User: I have an 85-residue minibinder against a DUF3368 domain-containing protein from Bacteroidota, and I want to learn what improves it.
Target sequence: MIIVSDTSVITNLYQIGQLDILEELFSEIVIPQGVYEELEKLPEQKMQIDAINWITIRKIKDEARYFQLRKTLDRGESESIVLAIELRADALLIDEKKGRKIARESGVEVPGLLGVLWKQKLKA
Starting binder: NQEEEIAEAINSLLDSLQDELEEMAEEISSEKSFMIAYEIIKILIRRMFRQARKVITKRRLDRLHRRFQRILRNFERKMRRKLNQ

Co-folded model of the target and the binder:
């Protein structure tokens, strides 16, 4: 299972001391380089992210798609959508409405934490 | 400050929860699938507020909790109406 995450999802969970829920739910997540660079801007957050072995950082390859998305989305959102497409991710964690809509239009699944858990429990 | 950062994070997570519940309301078609969603919501909320209780003033915590209660009640009412058709 391949899960890609945007910046704000990680930062919000970090701020409430619940970042480890992502490991509990997904075992590991992938973030684009641009998301990692945004996370590094908060020194205490950087220390915690660098210590985590269940977050993998990847660079996008499809620059043309990235630049098209940048017309309406920020860097982290744009890279996250491109990376989710490239990796054929099972889900993209992105919480802003416009970003979610555009990701969905690109064929990317965008459940929240509730939706992923709900689908898993239905299969049991 | 830490209190404001935690409150902002909780409000953002509640925004996301509300949006996700609106989307899921169209997919939930049985009492069983609704009850599963309801129980998971309770688990996620407990985790969301766990650190806030230690840092945020009671007044602000109560306001955030009332917001969650409204979101949950609206979802529950919508689903009870839909599933009782």
């Amino acid at each position: 299972m391949i899960i890609v995450s945007d910046t704000s999802v990680i930062t919000n969970l970090y701020q409430i001391g619940q970042l480890d829920i992502l490991e509990e739910l997904f075992s590991e997540i992938v973030i684009p380089q641009g998301v990692y660079e945004e996370l590094e801007k908060l020194p205490e957050q950087k220390m915690q992210i660098d210590a985590i072995n269940w977050i993998t950082i990847r660079k996008i390859k499809d620059e043309a798609r990235y630049f098209q998305l940048r017309k309406t989305l920020d860097r982290g959102e744009s890279e996250s959508i491109v990376l989710a497409i490239e990796l054929r991710a099972d889900a993209l964690l992105i919480d802003e409405k416009k970003g979610r809509k555009i990701a969905r239009e690109s064929g990317v699944e965008v459940p929240g934490l509730l939706g992923v858990l709900w689908k898993q429990k239905l299969k049991a | 400050n830490q209190e404001e950062e935690i409150a902002e994070a909780i409000n953002s997570l509640l925004d996301s929860l509300q949006d996700e519940l609106e989307e899921m309301a169209e997919e939930i078609s049985s009492e069983k699938s609704f009850m599963i969603a309801y129980e998971i919501i309770k688990i996620l909320i407990r985790r969301m507020f766990r650190q806030a209780r230690k840092v945020i003033t009671k007044r602000r915590l109560d306001r955030l909790h009332r917001r969650f209660q409204r979101i949950l009640r609206n979802f529950e009412r919508k689903m009870r109406r839909k599933l009782n058709q």
How does the starting design sit on the target?

Model: Through two helices joined by a loop. In the middle, helix 1 (L21, M24), the loop (I28) and helix 2 (I36, I40, I41, L44) cover a greasy patch on the target built around L114, L117 and W118. Charged residues work at the edges: the binder's D19 pairs with the target's K97, E23 with R100 and R104, and R47 with D20 and E24. Near the start of helix 1, A9 and L13 nestle against the target's N12, and M48 on helix 2 covers I16. All of this, contacts and binding outcomes alike, is predicted from modelled complexes of the two proteins; none of it has been measured.

User: Start with E23F+I28L, one mutation on helix 1 and one in the loop. Is that variant going to bind the target worse?

Model: Yes, worse, according to the prediction. In the starting design E23 forms salt bridges with the target's R100 and R104, while I28 rests on W118. The variant gives no reliable model, so there are no new contacts to read. A likely factor is that phenylalanine has no charge to offer two arginines, but the mutations came together and I28L may contribute. The starting design remains the best so far.

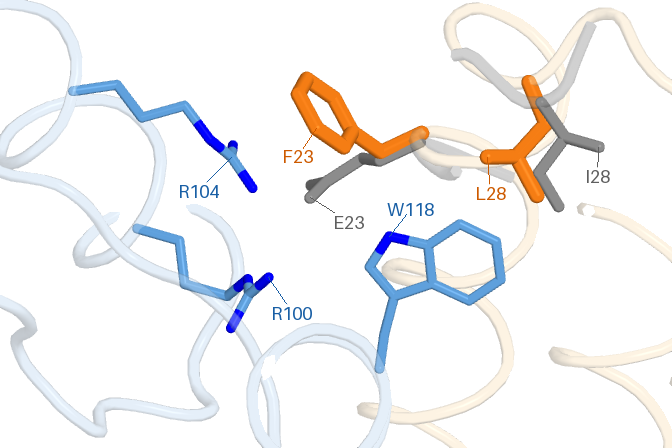
E23F+I28L in close-up, with the old side chains gray, the new ones orange, and the target's R100, R104 and W118 in blue. Here and below, any dashes link polar atoms that lie close in one sampled model; the text goes by what most predictions agree on, which may be fewer bonds.

User: Next, E20Q on helix 1 plus Q51G toward the far end of helix 2. How would you classify the effect on interface affinity: enhancing, neutral or detrimental?

Model: Enhancing, and by a large predicted margin. E20's side chain hydrogen-bonds to the backbone of the target's G112 and G115. Q20 bonds to the backbone of L114 instead, and still lies against G112 and L114. At 51, glycine gives up most of the glutamine's contact with I16. The contact list doesn't grow, so it explains little; perhaps a neutral amide simply suits a spot where the partners are backbone groups rather than positive charges. Which mutation matters more is unknown. Both are carried forward, in the new best design so far.

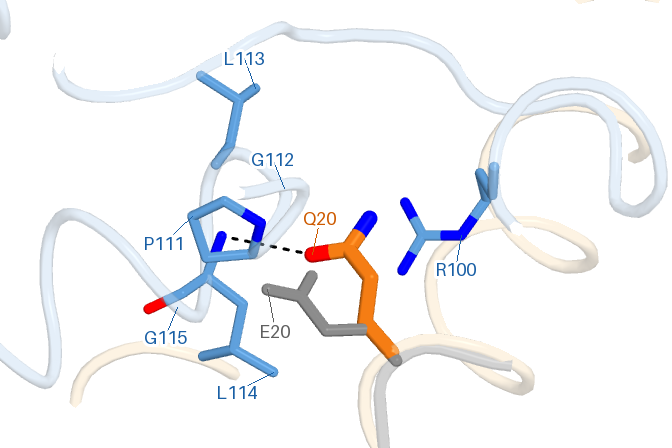
E20Q in close-up, beside the target's R100 and its P111 to G115 stretch.

User: From there, A9H+E27L, both on helix 1. Could they give the binder a tighter hold on the target?

Model: No, a much looser hold is predicted. That is hard to see in the contacts. A9 sits against the target's N12 and Q15; H9 keeps both and adds a hydrogen bond to N12. L27 covers W118 just as E27 did. Elsewhere, I40 loses L114 and R47 loses its packing against Q18, but other contacts appear, including L17 on L114. The model doesn't show a clear cause, and neither mutation is kept.

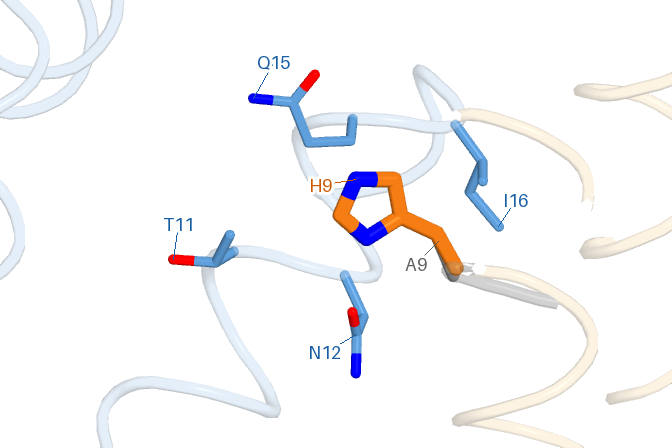
A9H in close-up, with the target's T11, N12, Q15 and I16.

User: Predict the outcome of I28Y+I40A on complex formation with the target. That's the loop and the middle of helix 2.

Model: Complex formation is predicted to be strongly disfavoured. I40 reaches the target's L114, L117 and W118; A40 keeps only L117, probably because so small a side chain fills less of the greasy patch. Y28 still lies on W118, yet around it E27 loses its contact with W118, and S33 loses the hydrogen bond its backbone made to that same residue. The two mutations can't be separated here, and the best design so far stands.

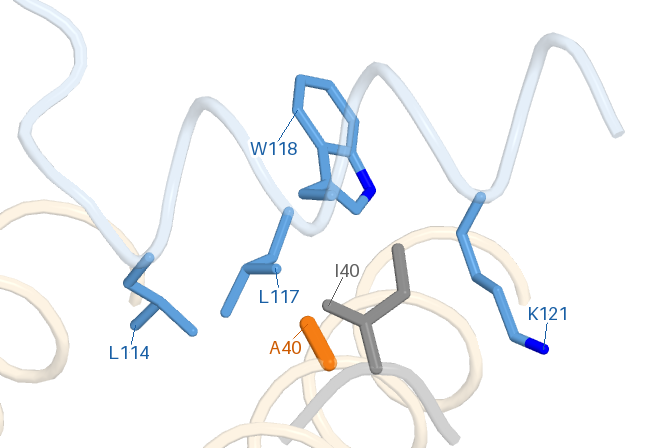
I40A in close-up, with the target's L114, L117, W118 and K121.

User: I only have budget for variants that improve binding. Does R47H+M48L, on helix 2, qualify?

Model: It doesn't; predicted binding goes down sharply. R47 holds the target's D20 and E24 through salt bridges, hydrogen-bonds to Q18 and lies along I21. H47 keeps only I21. Histidine is shorter and mostly uncharged, so it is a poor stand-in beside two acids. L48 covers I16 as M48 did, which makes R47H the likelier culprit, though no variant tests it alone. Neither is adopted.

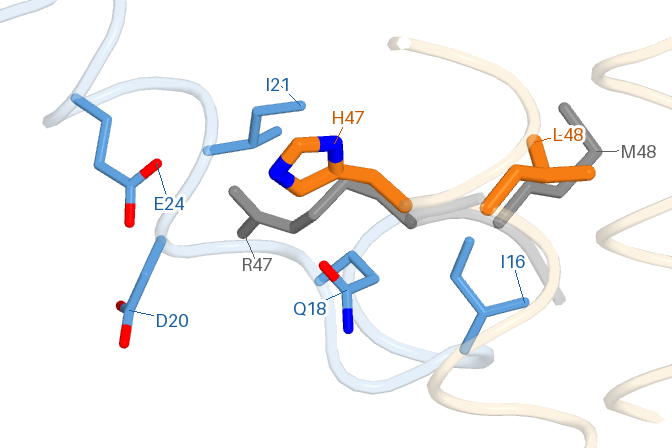
R47H+M48L in close-up, with the target's I16, Q18, D20, I21 and E24.

User: What about M24R+L44V, one on each helix? Is this variant going to bind the target worse?

Model: Yes, far worse, by prediction. M24 sits firmly on the target's L114 and W118, whereas R24 makes only glancing contact with P111, G115 and W118. V44 likewise keeps just a light touch on L114 and L117, which L44 covers well. The simplest inference is that a charged side chain and a smaller one both serve a greasy surface poorly. The best design so far keeps M24 and L44.

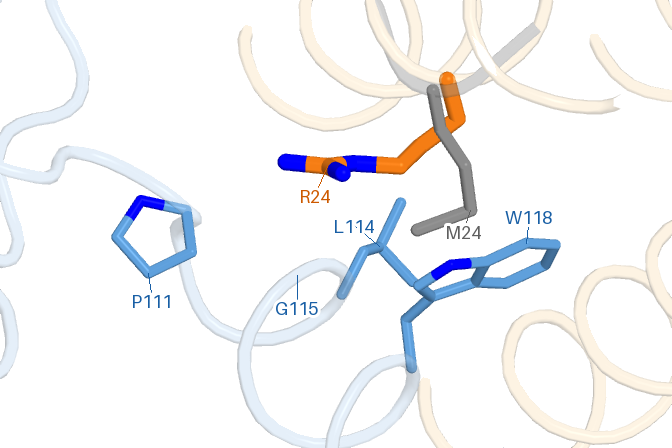
M24R in close-up, with the target's P111, L114, G115 and W118.

User: Classify the effect of A9I+I40K on interface affinity: enhancing, neutral or detrimental?

Model: Detrimental, with a large predicted loss. A9 normally lies against the target's N12 and Q15, and I40 against L114, L117 and W118. The model of this variant is too uncertain to say what replaces those contacts. Lysine's charge is a poor match for the greasy surface under position 40, and may be part of the problem; the share due to A9I is unknown. Both are dropped.

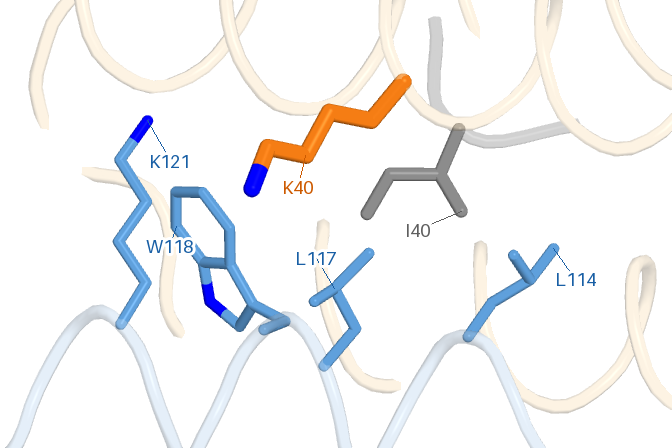
I40K in close-up, with the target's L114, L117, W118 and K121.

User: Could L21R+M48E, again one on each helix, give a tighter hold on the target?

Model: No, the predicted hold is much looser, and the binder settles in a different pose. L21 had covered the target's L114; R21 finds no lasting contact. E48 leaves I16 behind and forms a salt bridge with K121. So a new charge pair does appear, but in a changed arrangement. Replacing two greasy side chains with charged ones plausibly undermines the original fit. The best design so far is unchanged.

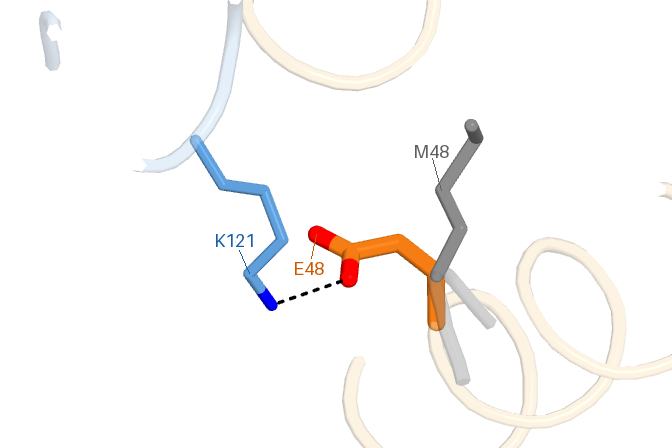
M48E in close-up, the old binder laid onto the new pose, with the target's K121.

User: Predict what M24I+E27Y, two mutations on helix 1, does to complex formation.

Model: Complex formation is predicted to be disfavoured, though less drastically than in the variants just before it. I24 still covers the target's L114 and W118, and Y27 still covers W118. There are even gains: Q20's side chain bonds to the backbone of L113, and I36 reaches L122. The contacts don't account for the drop, so keeping the same neighbours is evidently no guarantee. M24 and E27 stay.

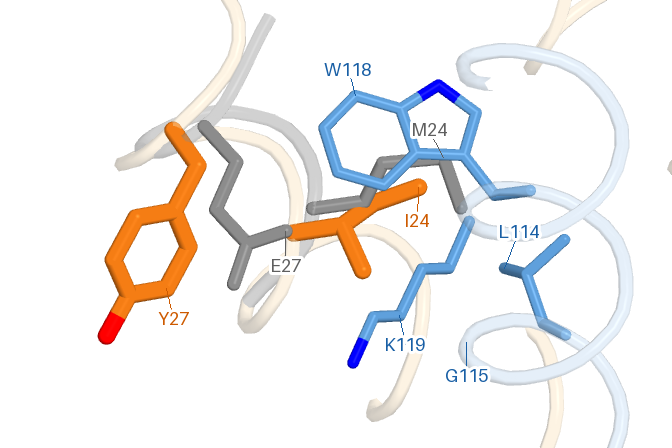
M24I+E27Y in close-up, with the target's L114, G115, W118 and K119.

User: Does M24L+I40V qualify for a budget reserved for improvements?

Model: It qualifies; predicted binding goes up. L24 covers the target's L114 and W118 as M24 did. V40 keeps L114 and L117 and trades W118 for K121. Nearby, E39 gains a salt bridge with K121, and I36 reaches L122, while I41 loses L114 and R47 loses its packing on Q18. Both mutations keep the patch greasy, and the slightly smaller valine may let its neighbours settle, but the pair can't be split. L24 and V40 join Q20 and G51 in the new best design so far.

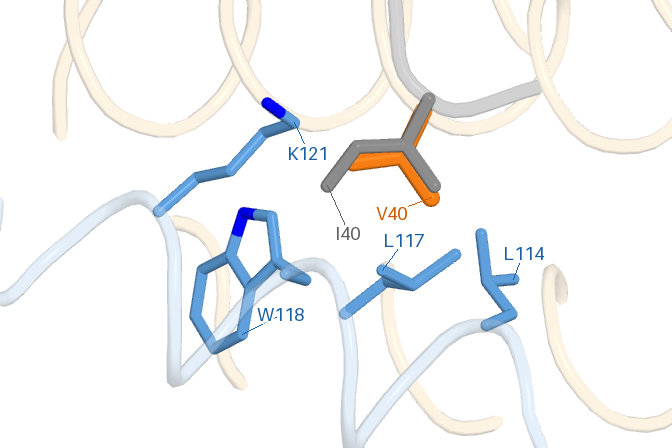
I40V in close-up, with the target's L114, L117, W118 and K121.

User: On that design, is E22M+I36Q, on helices 1 and 2, going to bind the target worse?

Model: Yes, worse, in the prediction. I36 lies across the target's W118, K121 and L122. Q36 loses W118, though its side chain gains a hydrogen bond to the backbone of K121. Swapping a greasy side chain for a polar one probably costs more here than that bond returns. E22 only grazes K97 and M22 touches nothing, so that mutation looks minor, without being cleared. Neither is kept.

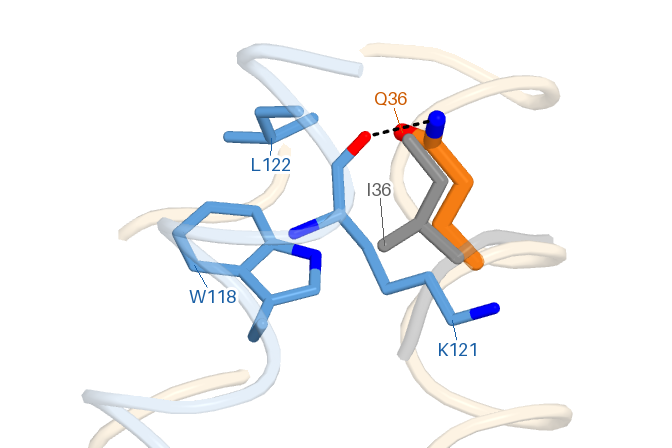
I36Q in close-up, with the target's W118, K121 and L122.

User: Classify S12L+I28Y, on helix 1 and in the loop: enhancing, neutral or detrimental for interface affinity?

Model: Detrimental, by a wide predicted margin. L12 turns a faint contact with the target's N12 into a fuller one, and Y28 stays on W118. But E27 again loses W118, and S33 again loses its backbone hydrogen bond to it, just as in the earlier variant with Y28. The larger aromatic ring may crowd its neighbours there. D19 also loses its salt bridge with K97. The best design so far retains S12 and I28.

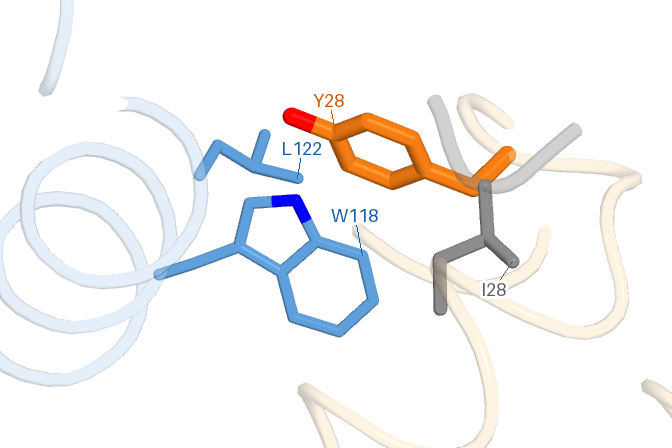
I28Y in close-up, with the target's W118 and L122.

User: Could A37L+K54R, both on helix 2, give a tighter hold?

Model: No, a looser hold is predicted. L37 does cover the target's L114 and W118, where A37 only brushed W118. Meanwhile E39 loses K121 entirely and L44 loses L113, despite a new salt bridge between E27 and K119. The added bulk at 37 may push neighbours out of place. Position 54 touches nothing on the target with either residue. Both mutations are left out.

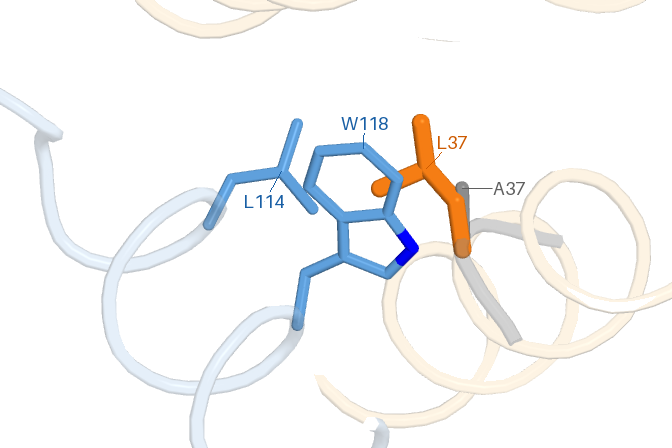
A37L in close-up, with the target's L114 and W118.

User: Predict the effect of A9E+E23R, on helix 1, on complex formation.

Model: Complex formation is predicted to be strongly disfavoured, and the pose changes. E23's salt bridges with the target's R100 and R104 vanish, and R23 holds nothing. E9 leaves N12 and Q15 and merely skims L122. Putting a positive charge where the target presents two arginines invites repulsion, a reasonable suspicion though A9E is also in play. The best design so far keeps A9 and E23.

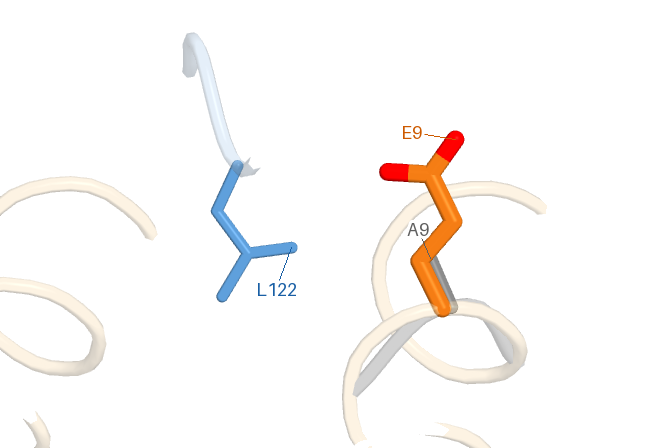
A9E in close-up, the old binder laid onto the new pose, with the target's L122.

User: Does S16N+E27M, also on helix 1, qualify as an improvement?

Model: It doesn't; predicted binding goes down steeply. Yet N16 keeps S16's hydrogen bond and packing with the target's D95, and M27 remains on W118. Q20's side chain picks up a bond to the backbone of L113, and A9 loses Q15. Nothing there accounts for so large a fall, so the cause stays open. S16 and E27 remain.

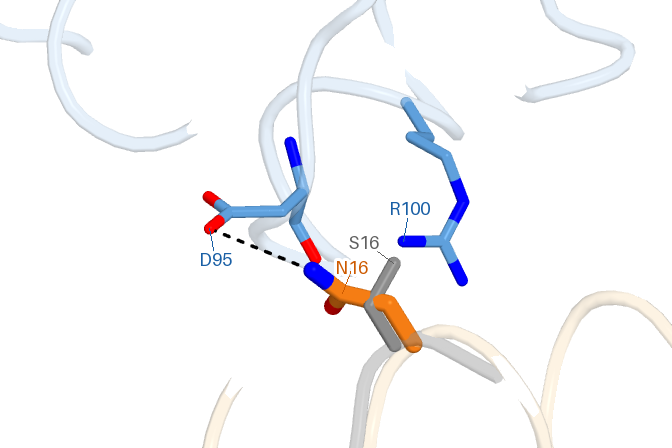
S16N in close-up, with the target's D95 and R100.

User: Is A9G+E39Q, one on each helix, going to bind the target worse?

Model: Yes, far worse, as predicted. G9 loses A9's packing on the target's N12 and Q15, though its backbone now hydrogen-bonds to N12. E39 had a salt bridge with K121; Q39, being neutral, can't form one and makes no lasting contact. L13 also loses I16. Either mutation could be responsible, and neither goes forward.

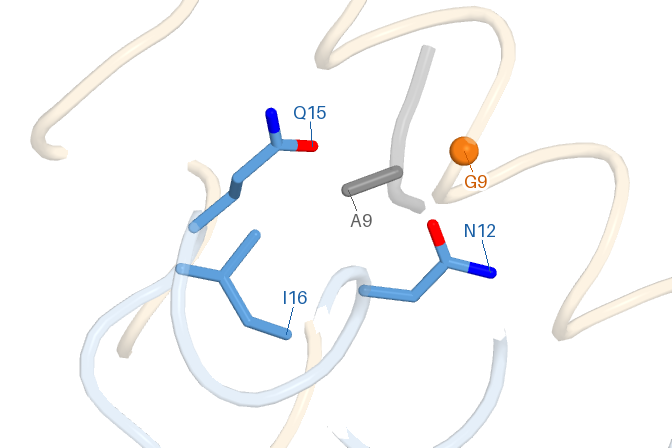
A9G in close-up, with the target's N12, Q15 and I16.

User: Classify L17I+L24K on helix 1: enhancing, neutral or detrimental?

Model: Detrimental, and strongly so in the prediction. I17 settles on the target's L114, which L17 only grazed. K24, however, keeps W118 but loses L114, and E27 comes off W118 as well. As with R24 earlier, a charged side chain seems out of place on this greasy patch. L17 and L24 stay in the best design so far.

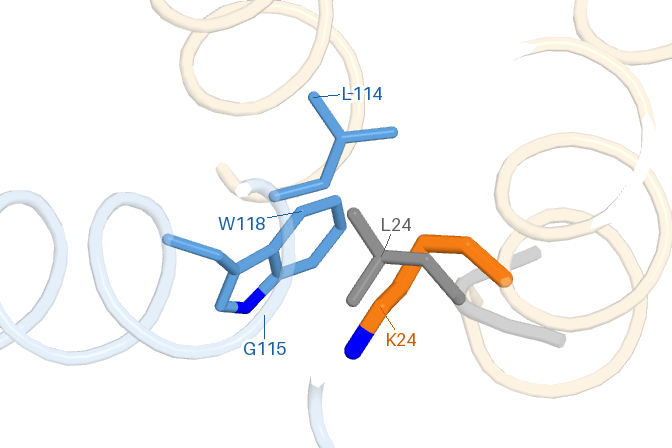
L24K in close-up, with the target's L114, G115 and W118.

User: Could E5D+I6N, near the start of helix 1, tighten the hold on the target?

Model: No, the predicted hold stays similar. E5 and D5 both graze the target's Q15; I6 touches Q15 and I16 lightly, and N6 keeps only Q15. With so little contact to begin with, there is little to lose. E39 does lose K121 in this model, while L17 gains L114 and R47 regains its packing on Q18. With no predicted gain, the mutations aren't adopted.

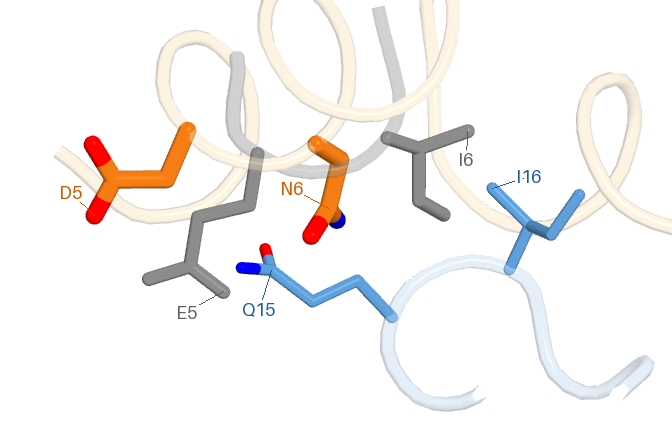
E5D+I6N in close-up, with the target's Q15 and I16.

User: So which design comes out on top?

Model: The one carrying E20Q, Q51G, M24L and I40V, predicted to bind far better than the starting design.
Final binder: NQEEEIAEAINSLLDSLQDQLEELAEEISSEKSFMIAYEVIKILIRRMFRGARKVITKRRLDRLHRRFQRILRNFERKMRRKLNQ

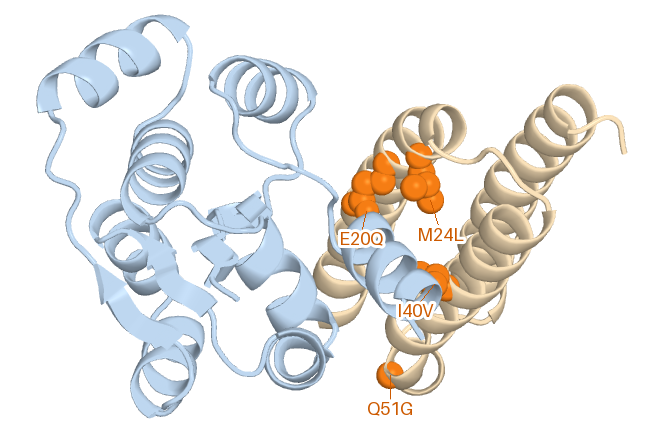
The whole final complex, with the target pale blue, the binder pale orange, and the side chains that differ from the start shown as orange spheres.

User: What does this target want from a binder?

Model: The predictions favor a greasy centre with matched charges around it. Against the target's L114, L117 and W118, keep medium-sized greasy side chains: leucine at 24, valine at 40, and the original L21, I36 and L44. Every variant with a charged residue at 21, 24 or 40 fares much worse, as does the one with alanine at 40. I28 also looks worth keeping, since leucine and tyrosine both appear only in losing variants.

At the rim, keep E23 facing R100 and R104, and R47 facing D20 and E24. E39 facing K121 is less certain: the variant with E39Q does badly, yet E5D+I6N loses that salt bridge at no predicted cost. At 20, neutral glutamine beside backbone groups belongs to a winning pair.

Some positions call for caution without a clear reason. A9 is small and close to N12 and Q15, and histidine, isoleucine, glutamate and glycine there all sit in much weaker variants. E27 is similar: leucine, methionine and tyrosine keep its contact with W118, but their variants still lose. Positions 5 and 6 seem tolerant.

Avoid charge on the greasy patch, a positive charge facing the arginines, and extra bulk where the fit is already close. Since every variant here pairs two mutations, these are leanings rather than proofs, and single mutations would be the way to separate them.